An asparagine on a strand of maleylacetate reductase is our landmark. Its amide can both give and accept hydrogen bonds, and nearby a helix offers a leucine for nonpolar packing. This enzyme was the target, and the starting point was a three-helix minibinder of 92 residues.

The target sequence: MLQSFTFDSAIPRVVFGVVGLDVLAAETASLGVCAPLLVTTRRGAAKWTSFPDSSPFAIAGLYDGAEVHTPVNVTEDALRYARSVRADGFVSFGGGSSIGLGKALSLRTGLPHLAIPTTYSGSEMTSILGETSQGKKQTHRNRAILPATVLYDVSNTRDLPTPVSVMSGLNAIAHAVEAMYAQNGSPLISDIAERAISAMARAIPNIVETPSDLVARQDALYGAWLAGICLNAAGMGLHHKLCHELGGAFDLPHAELHAILLPHTLAYNQIAMAEAYGRLQAALGDPSPQHRLFEFARVDGIPRSLATLKMPREGIDSTVARVLSNPYWNPRPLEAAPLRDLIERAWNGAVPDSPM

The starting binder: MAWPFTPKQAARKKAFAEGQLEEFERDVDEYEARLDDPDFTPEDRAEMTDYFGFAIDDLRIYLDMLAEIPGADELMERIRALIARILELMAR

The predicted pose of the binder on its target:
């Protein structure tokens, strides 16, 4: 039986591997950018405080004020600085905060944006930008937000701490898993998602054993790239919606939430995944994908339960109520008792396949 | 003091805004054609309303950008016209 589907997405120009300043200079030049503003966080700025005398890559200036949630006042400050140094394009270096600032600046100026990701988040592959202004959230969904070019330099992830690498990798797996059963999915996205999960599944154990293993870092970054394509092309389900609800209601950290919840949200959806579950078994190399994902998170520095994150136990019932009152698509119908059981298991740090 | 745009920078910003306008115009045309279709569901209307909200927000950003650029008046009028058209369609 032939499947009917629509694929309507975009993928930027990608340069993948170990890249040097000469490649960076060539790629900015191909965008017509001679004097980019480099945007990053204070922590990311350390890599860019000096250049070799013969460097082929030059910047108009460096802005290290990128912040989470992309505050509009930070964007406006960066924009003023960009004008003062006559920047003609943007290079973002970092994760979601830095890439978000690059997207915000490009949206306002129409100048090209080249992204250099240092995490596995996949923000560089999406046409979505969330901003905050005086406590209000504003979302932009526009193909022009997508970076024009993305440089995946494997060496930039070598020093990402092991627990952060694993949580970021699990977040990438979550994007791919939910894309495999998305309402607006496709055979193409399912194939990309399976490949993303397989690459990340190879990478995580090797990064835990040898954090500086560049082959493992290459696998992780490749998996993150493919997962980012999935994130942009397919709608997300229960996992991302629940992480959003819990993070917002209880001010819980994003990466930890994804790592804790993913095994449980997968277990909840298992009965509704049909052939996608078998593909997940193959990609993870395990008859119990949720158990495998739970074991990936067994790393010093990664919290194992919502209780460890200080989520109040009393919040479980109110979370169930909020999820059910805000209907959205999920492959398995959302029902109070199974949903409560899912959150209860995550709160206790229970093994996903164990009875509670 | 405001820093003047070079002719190359001004042309790039105008081309970018014009490309954005044309993409939004195509999408608005597609939704408008569907409004009288009996198969256009309440869910389709909700999707349209969300998209139109994003479009208006971005088009207003482009008006602010173009306000500093000489010779952009005609493009700005086209953008204002599309915003007015979107608002009219949302009211149907």
């Amino acid at each position: 039986m032939l499947q009917s589907f629509t694929f309507d997405s975009a993928i930027p120009r990608v340069v993948f591997g170990v890249v040097g300043l000469d490649v960076l200079a060539a790629e900015t030049a191909s965008l017509g950018v001679c004097a980019p503003l480099l945007v990053t966080t204070r922590r990311g700025a350390a890599k860019w405080t000096s250049f070799p005398d013969s460097s082929p890559f030059a910047i108009a200036g460096l802005y290290d004020g990128a912040e989470v949630h992309t505050p509009v006042n930070v964007t406006e400050d960066a924009l003023r600085y960009a004008r003062s140094v006559r920047a003609d394009g943007f290079v973002s270096f970092g994760g979601g905060s830095s890439i978000g600032l690059g997207k915000a600046l490009s949206l306002r100026t129409g100048l090209p944006h080249l992204a250099i990701p240092t995490t596995y988040s996949g923000s560089e592959m999406t046409s979505i930008l969330g901003e905050t202004s005086q406590g209000k959230k504003q979302t932009h969904r526009n193909r022009a937000i997508l970076p024009a070019t993305v440089l995946y330099d494997v060496s930039n992830t070598r020093d990402l701490p092991t627990p952060v690498s694993v949580m970021s990798g699990l977040n990438a797996i979550a994007h791919a898993v939910e894309a495999m059963y998305a309402q607006n999915g496709s055979p193409l996205i399912s194939d990309i998602a399976e490949r993303a999960i397989s690459a990340m599944a190879r990478a995580i154990p090797n990064i835990v054993e040898t954090p500086s293993d560049l082959v493992a870092r290459q696998d992780a970054l490749y998996g993150a790239w493919l997962a980012g394509i999935c994130l942009n092309a397919a709608g997300m389900g229960l996992h991302h919606k629940l992480c959003h609800e819990l993070g917002g209601a209880f001010d819980l950290p994003h990466a930890e939430l994804h790592a804790i919840l993913l095994p449980h949200t997968l277990a909840y959806n298992q009965i509704a995944m049909a052939e996608a579950y078998g593909r997940l078994q193959a990609a993870l190399g395990d008859p119990s994908p949720q158990h495998r994902l739970f074991e990936f998170a067994r790393v010093d520095g990664i919290p194992r339960s919502l209780a460890t994150l200080k989520m109040p136990r009393e919040g479980i019932d109110s979370t169930v109520a909020r999820v059910l009152s805000n209907p959205y698509w999920n492959p398995r119908p959302l029902e109070a008792a199974p949903l409560r059981d899912l959150i209860e298991r995550a709160w206790n740090g229970a093994v996903p396949d164990s009875p509670m | 003091m405001a820093w003047p745009f070079t002719p190359k920078q001004a042309a790039r910003k105008k081309a970018f805004a014009e490309g954005q306008l044309e993409e939004f115009e195509r999408d608005v045309d597609e939704y408008e054609a569907r409004l009288d279709d009996p198969d256009f569901t309440p869910e389709d209307r909700a999707e349209m309303t969300d998209y139109f909200g994003f479009a208006i927000d971005d088009l207003r950003i482009y008006l602010d950008m173009l306000a500093e650029i000489p010779g952009a008046d005609e493009l700005m009028e086209r953008i204002r016209a599309l915003i007015a058209r979107i608002l009219e369609l949302m009211a149907r």

All the structures and outcomes I describe came from calculations on the interface, and none from the bench. Each round changed the best design so far, which I call the incumbent.

## Round 1: Tyr62 and Met65

We begin with p.Tyr62Gln/p.Met65Phe, which reduced predicted binding. On the binder's second helix, Tyr62 had rested against target Leu107 and hydrogen-bonded to our landmark, Asn142, while Met65 lay against target Thr109. The variant could not be placed reliably, so explanations are inferences from the old contacts. Glutamine may have missed the ring's packing, or the rigid phenylalanine may have fitted poorly.

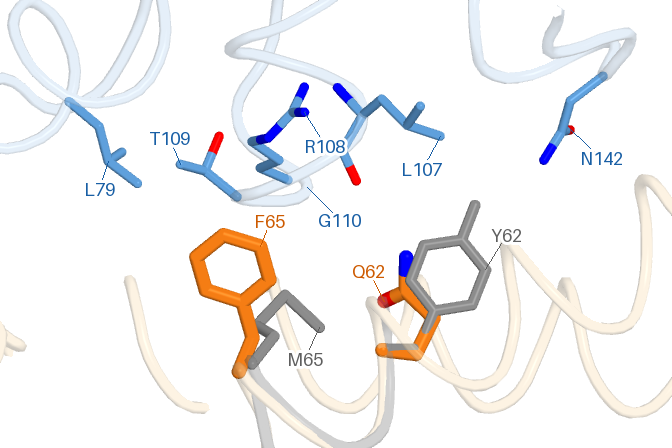
The changes p.Tyr62Gln/p.Met65Phe are laid onto the incumbent's pose near target Leu107, Thr109 and Asn142, with old side chains gray, new ones orange and target residues blue. Throughout, dashed lines are the polar contacts of just the one model drawn; the text counts only contacts that most of the models share.

## Round 2: Arg12 and Phe16

On the first helix, p.Arg12Tyr/p.Phe16His was computed to be unfavorable. Binder Arg12 had hydrogen-bonded to the backbone of target Leu31 and leaned on Pro112, while Phe16 covered target Gly110 and Ala144. No dependable pose emerged. Such small residues leave room for a nonpolar ring, and the more polar histidine perhaps suited them less, though the arginine's loss could also have been responsible.

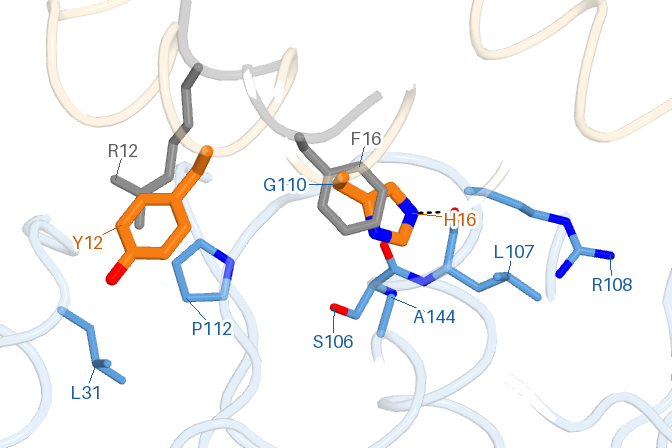
Here p.Arg12Tyr/p.Phe16His appears with target Leu31, Gly110, Pro112 and Ala144.

## Round 3: Ala2 and Met65

The pair p.Ala2Ile/p.Met65Gln was predicted to diminish binding. Ala2, in the binder's opening loop, had no lasting partner, whereas Met65 had packed against target Thr109. The variant's position was uncertain, but I suspect the exchange of a greasy side chain for a polar amide.

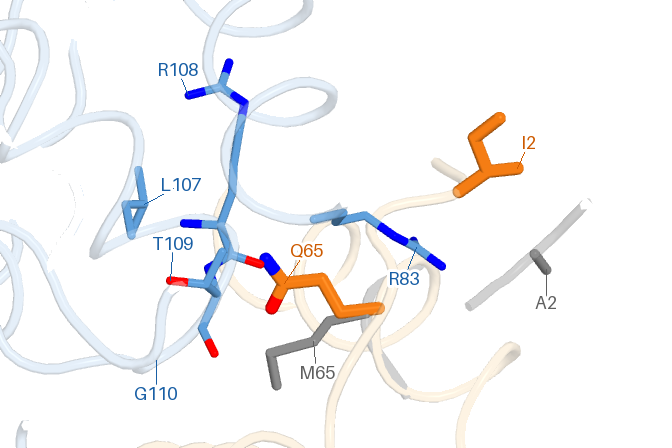
The incumbent's pose is overlaid with p.Ala2Ile/p.Met65Gln, with target Arg83 and Thr109 drawn.

## Round 4: Lys14 and Tyr62

With p.Lys14Arg/p.Tyr62Gln, predicted binding was reduced. The first change kept the charge at a first-helix position with no regular target contact. That points toward the second, which removed the ring from beside target Leu107, although there was no trustworthy pose to confirm it.

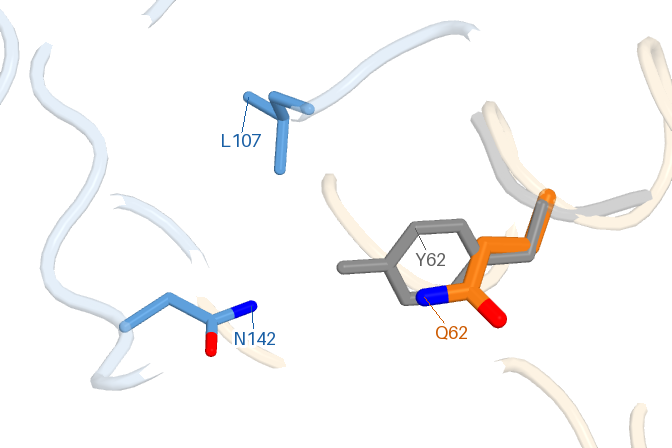
The change p.Tyr62Gln is set on the incumbent's pose beside target Leu107 and Asn142.

## Round 5: Gln20 and Asp58

Next came p.Gln20Arg/p.Asp58Glu, computed to be unfavorable. Binder Gln20 and Asp58 had hydrogen-bonded to target Asn142 from the first and second helices, and Asp58 had also bonded to target His140. Hydrogen bonds depend on distance and angle, so the longer replacements may have overshot. The variant's placement remained unresolved.

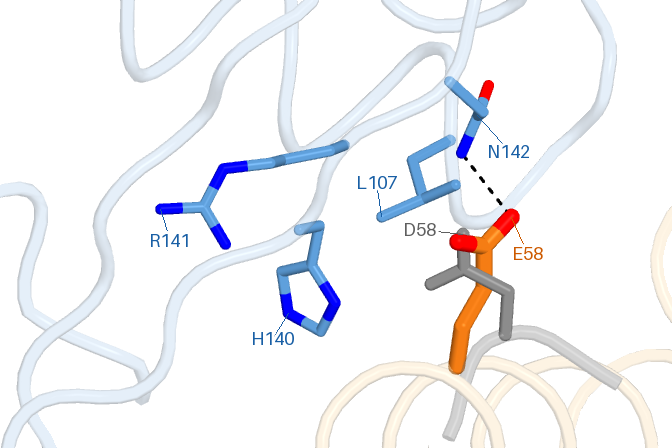
This view shows p.Asp58Glu with target Leu107, His140 and Asn142.

## Round 6: Lys13 and Gln20

The changes p.Lys13Asn/p.Gln20Asn reduced predicted binding. From the binder's first helix, Lys13 had hydrogen-bonded to the backbone of target Thr109, and Gln20 to target Asn142. Asparagine is shorter than either and perhaps could not reach, but the model was too uncertain to tell.

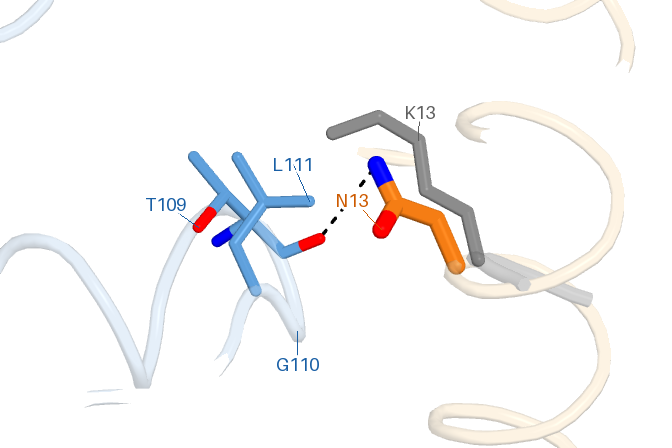
Target Thr109, Gly110 and Leu111 accompany p.Lys13Asn.

## Round 7: Asp58 and Ala91

Together, p.Asp58Arg/p.Ala91Glu were predicted to diminish binding. Ala91, on the binder's third helix, had not consistently engaged the target. At position 58, a long cation replaced the short acid that had bonded to target His140 and Asn142. No clear pose resulted, and either bulk or charge could have been the obstacle.

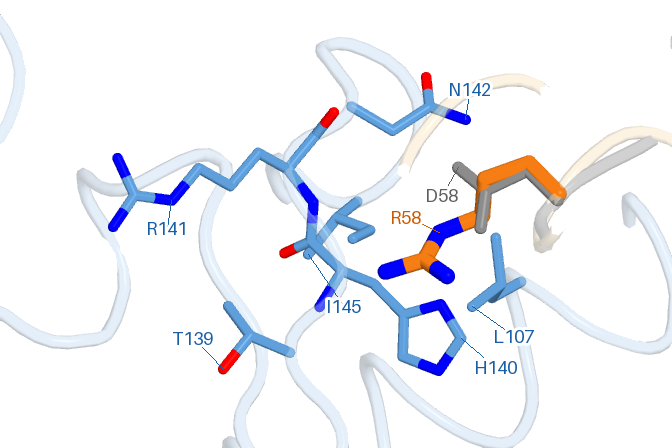
The change p.Asp58Arg is placed on the incumbent's pose near target His140, Arg141 and Asn142.

## Round 8: Tyr62 and Glu68

For p.Tyr62Phe/p.Glu68Phe, the computed effect was unfavorable. Binder position 62 kept its ring but lost the hydroxyl able to bond to target Asn142. Farther along the second helix, Glu68 gave up the charge behind its salt bridge with target Arg83. Either polar loss might explain why the variant found no convincing placement.

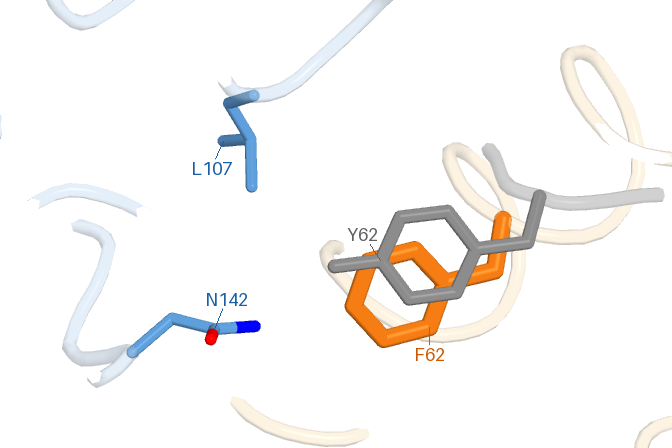
Here p.Tyr62Phe is drawn with target Leu107 and Asn142.

## Round 9: Trp3 and Tyr62

After p.Trp3Glu/p.Tyr62Arg, predicted binding was reduced. Trp3, in the binder's opening loop, had lain against target Arg83, and Tyr62 against target Leu107. Charged side chains probably made poor substitutes for those broad rings, though the new arrangement could not be established.

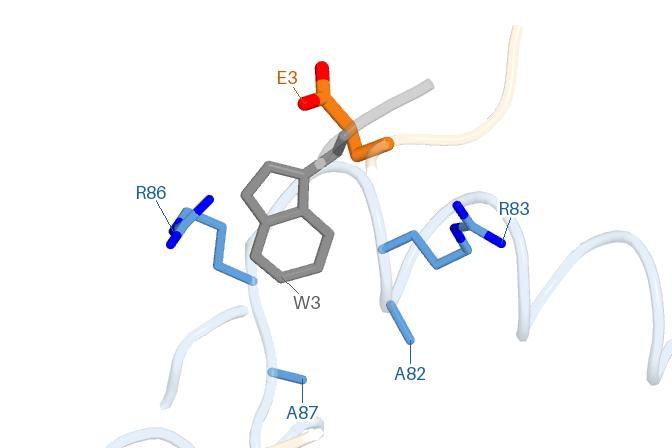
The incumbent's pose carries p.Trp3Glu near target Ala82, Arg83 and Arg86.

## Round 10: Met1 and Asp50

The pair p.Met1Glu/p.Asp50Thr improved predicted binding and became the incumbent. Neither binder position, one at the chain's tip and one on the second helix, held a steady target contact before or after. The contacts therefore left this gain unexplained.

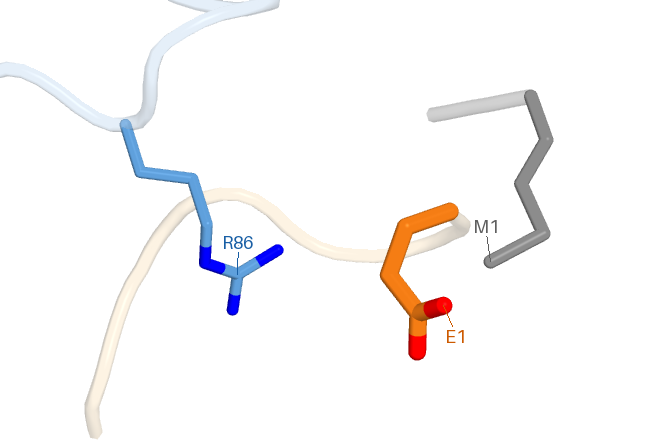
The change p.Met1Glu is shown with target Arg86, the old binder laid onto the new pose.

## Round 11: Asp58 and Tyr62

On that background, p.Asp58Tyr/p.Tyr62Met greatly reduced predicted binding. Both original binder residues had hydrogen-bonded to target Asn142, with Asp58 also engaging His140 and Tyr62 meeting Leu107. Methionine lacks a hydroxyl, and a tyrosine one helical turn earlier apparently did not compensate. No reliable pose was found.

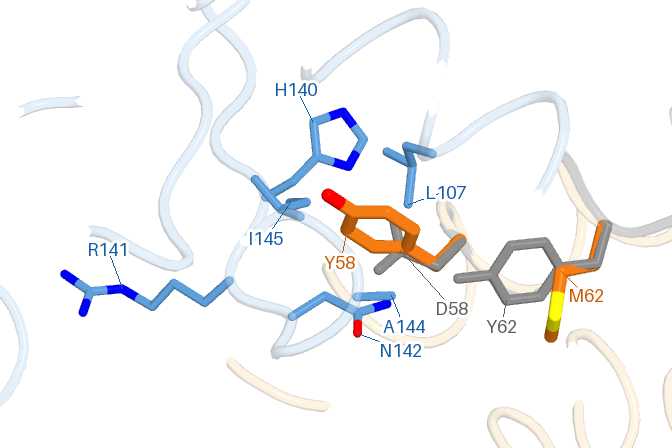
The changes p.Asp58Tyr/p.Tyr62Met are superimposed on the incumbent's pose near target Leu107, His140 and Asn142.

## Round 12: Arg12 and Glu23

The combination p.Arg12Ala/p.Glu23Lys was computed to be unfavorable. In the incumbent's first helix, Arg12 only grazed target Leu31, Gly32 and Pro112, and Glu23 just brushed target Arg143. A lysine could have been repelled by that arginine, but such faint contacts and an unsettled variant pose made this a tentative reading.

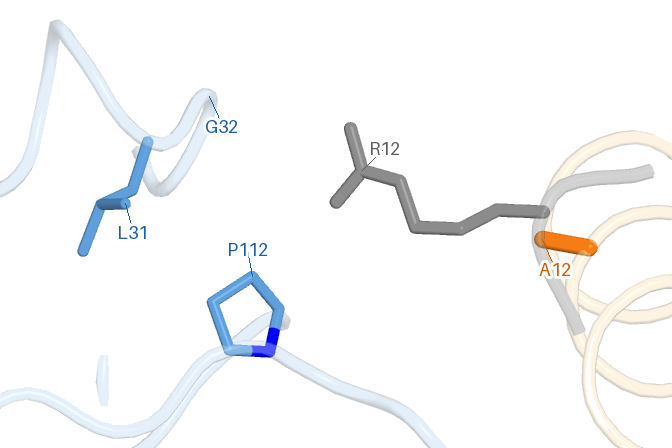
Target Leu31, Gly32 and Pro112 are drawn around p.Arg12Ala.

## Round 13: Phe16 and Tyr62

With p.Phe16Lys/p.Tyr62Val, binding was predicted to diminish sharply. The binder lost the ring over target Gly110 and Ala144 along with the ring beside target Leu107, and could no longer be positioned with confidence. Presumably a charged lysine and a short valine could not cover the same surface.

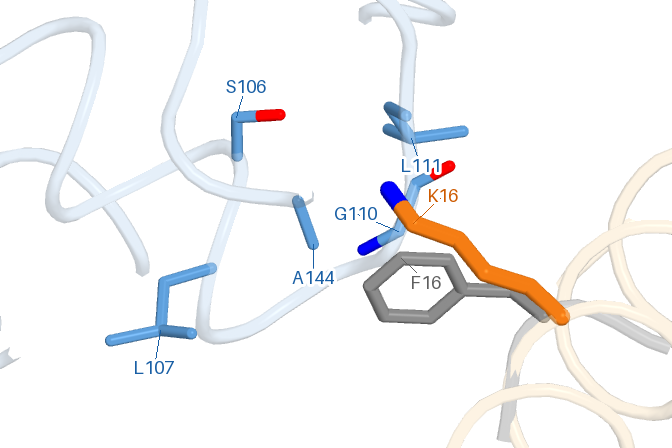
The change p.Phe16Lys sits on the incumbent's pose near target Gly110 and Ala144.

## Round 14: Trp3 and Asp58

The changes p.Trp3Phe/p.Asp58Ala were computed to be strongly unfavorable. Binder Trp3 only skimmed target Arg86 in this incumbent, whereas Asp58 still bonded to target His140 and Asn142. Alanine offered neither side-chain hydrogen bonds nor much packing in exchange. That seemed the likelier cause, but without a credible pose I cannot exclude the smaller ring at position 3.

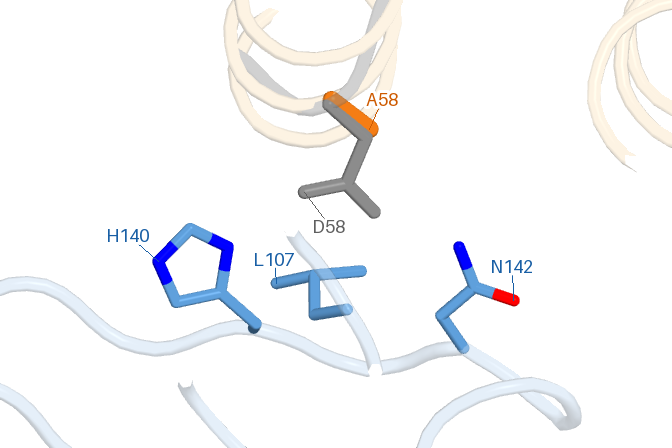
Here p.Asp58Ala is laid onto the incumbent's pose beside target Leu107, His140 and Asn142.

## Round 15: Tyr51 and Asp58

Next came p.Tyr51His/p.Asp58His, which greatly improved predicted binding and was carried forward. On the binder's second helix, Tyr51 had lacked a regular partner, and His51 lightly touched target His140 and Arg141. His58 traded the aspartate's hydrogen bonds for packing against target Leu107.

The binder also shifted. Its Trp3 gained packing with target Ala82 and Leu111, and its Pro4 with target Arg86, while binder Phe54 left target Arg141, and binder Ile61 and Tyr62 stopped packing against Leu107. A compact, largely neutral ring may have suited position 58 in a way that glutamate, arginine, tyrosine and alanine did not. Still, each came with a second change, so the credit here belongs to the pair.

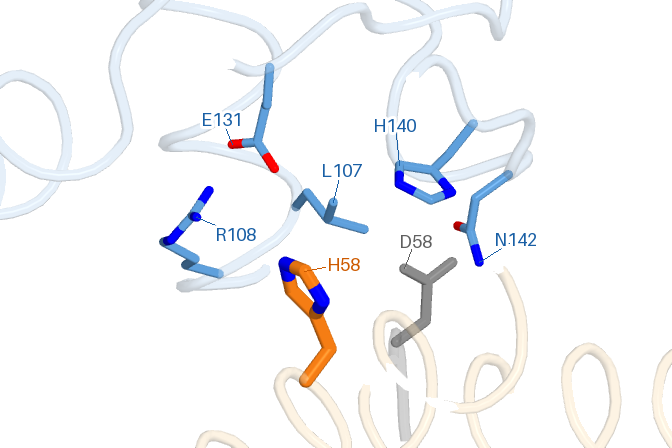
This view shows p.Asp58His among target Leu107, Arg108, His140 and Asn142.

## Round 16: Ala2 and Thr50

The pair p.Ala2Gly/p.Thr50Ser was predicted to boost binding and was kept. Binder Ala2 had no stable contact, while Gly2 just reached target Arg83 and Arg86. Binder Thr50 had by now come to rest against target Gln138, and Ser50 formed a hydrogen bond there instead. Losing a methyl may have let the hydroxyl orient better, and glycine may have loosened the loop.

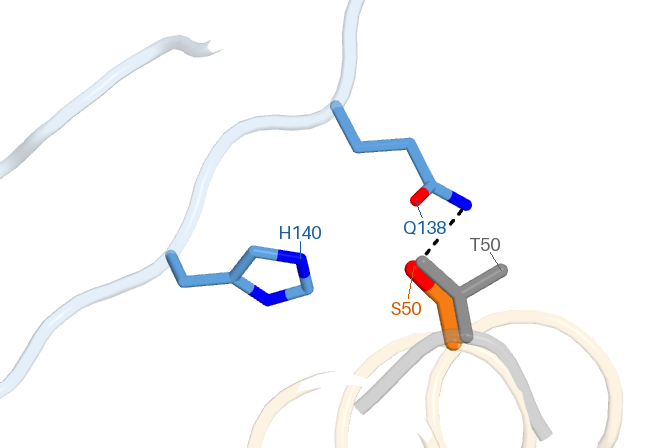
The change p.Thr50Ser appears with target Gln138 and His140.

## The resulting design

That last incumbent was the best overall, with predicted binding far better than at the start and a confidently modelled interface. It carried p.Met1Glu/p.Ala2Gly/p.Asp50Ser/p.Tyr51His/p.Asp58His.

Its sequence: EGWPFTPKQAARKKAFAEGQLEEFERDVDEYEARLDDPDFTPEDRAEMTSHFGFAIDHLRIYLDMLAEIPGADELMERIRALIARILELMAR

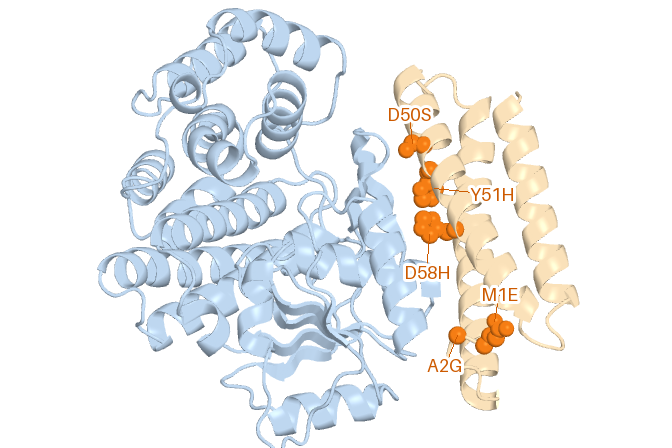
The whole final complex shows the target in pale blue and the binder in pale orange, with side chains that differ from the start as orange spheres.

So what did this target want? The predictions favored rings and nonpolar side chains over the target stretch from Leu107 to Leu111. Binder Phe54 and His58 packed against Leu107, with Phe54 also covering target His140 and Asn142. Binder Ile61 and Tyr62 lay along target Arg108, and Tyr62 bonded to the Leu107 backbone. Binder Phe16 covered target Thr109, Gly110 and Ala144, while Trp3 nestled among target Leu79, Ala82, Arg83 and Leu111.

Around that core, the favored design had polar groups of suitable reach: a glutamine at binder position 20 for target Asn142, an acid at 23 for a salt bridge with target Arg143, and a small hydroxyl at 50 for target Gln138. Binder Arg26 also lay near Arg143, a possible repulsion that went untested.

Because changes always came in pairs, advice on any single position is an inference. With that caution, the predictions favored keeping tyrosine at binder position 62 and phenylalanine at 16, and pairing histidines at 51 and 58. They argued against putting charges in place of the interface rings, altering the reach of Gln20, reversing the charge of Glu23, or giving position 58 a very small or very large side chain.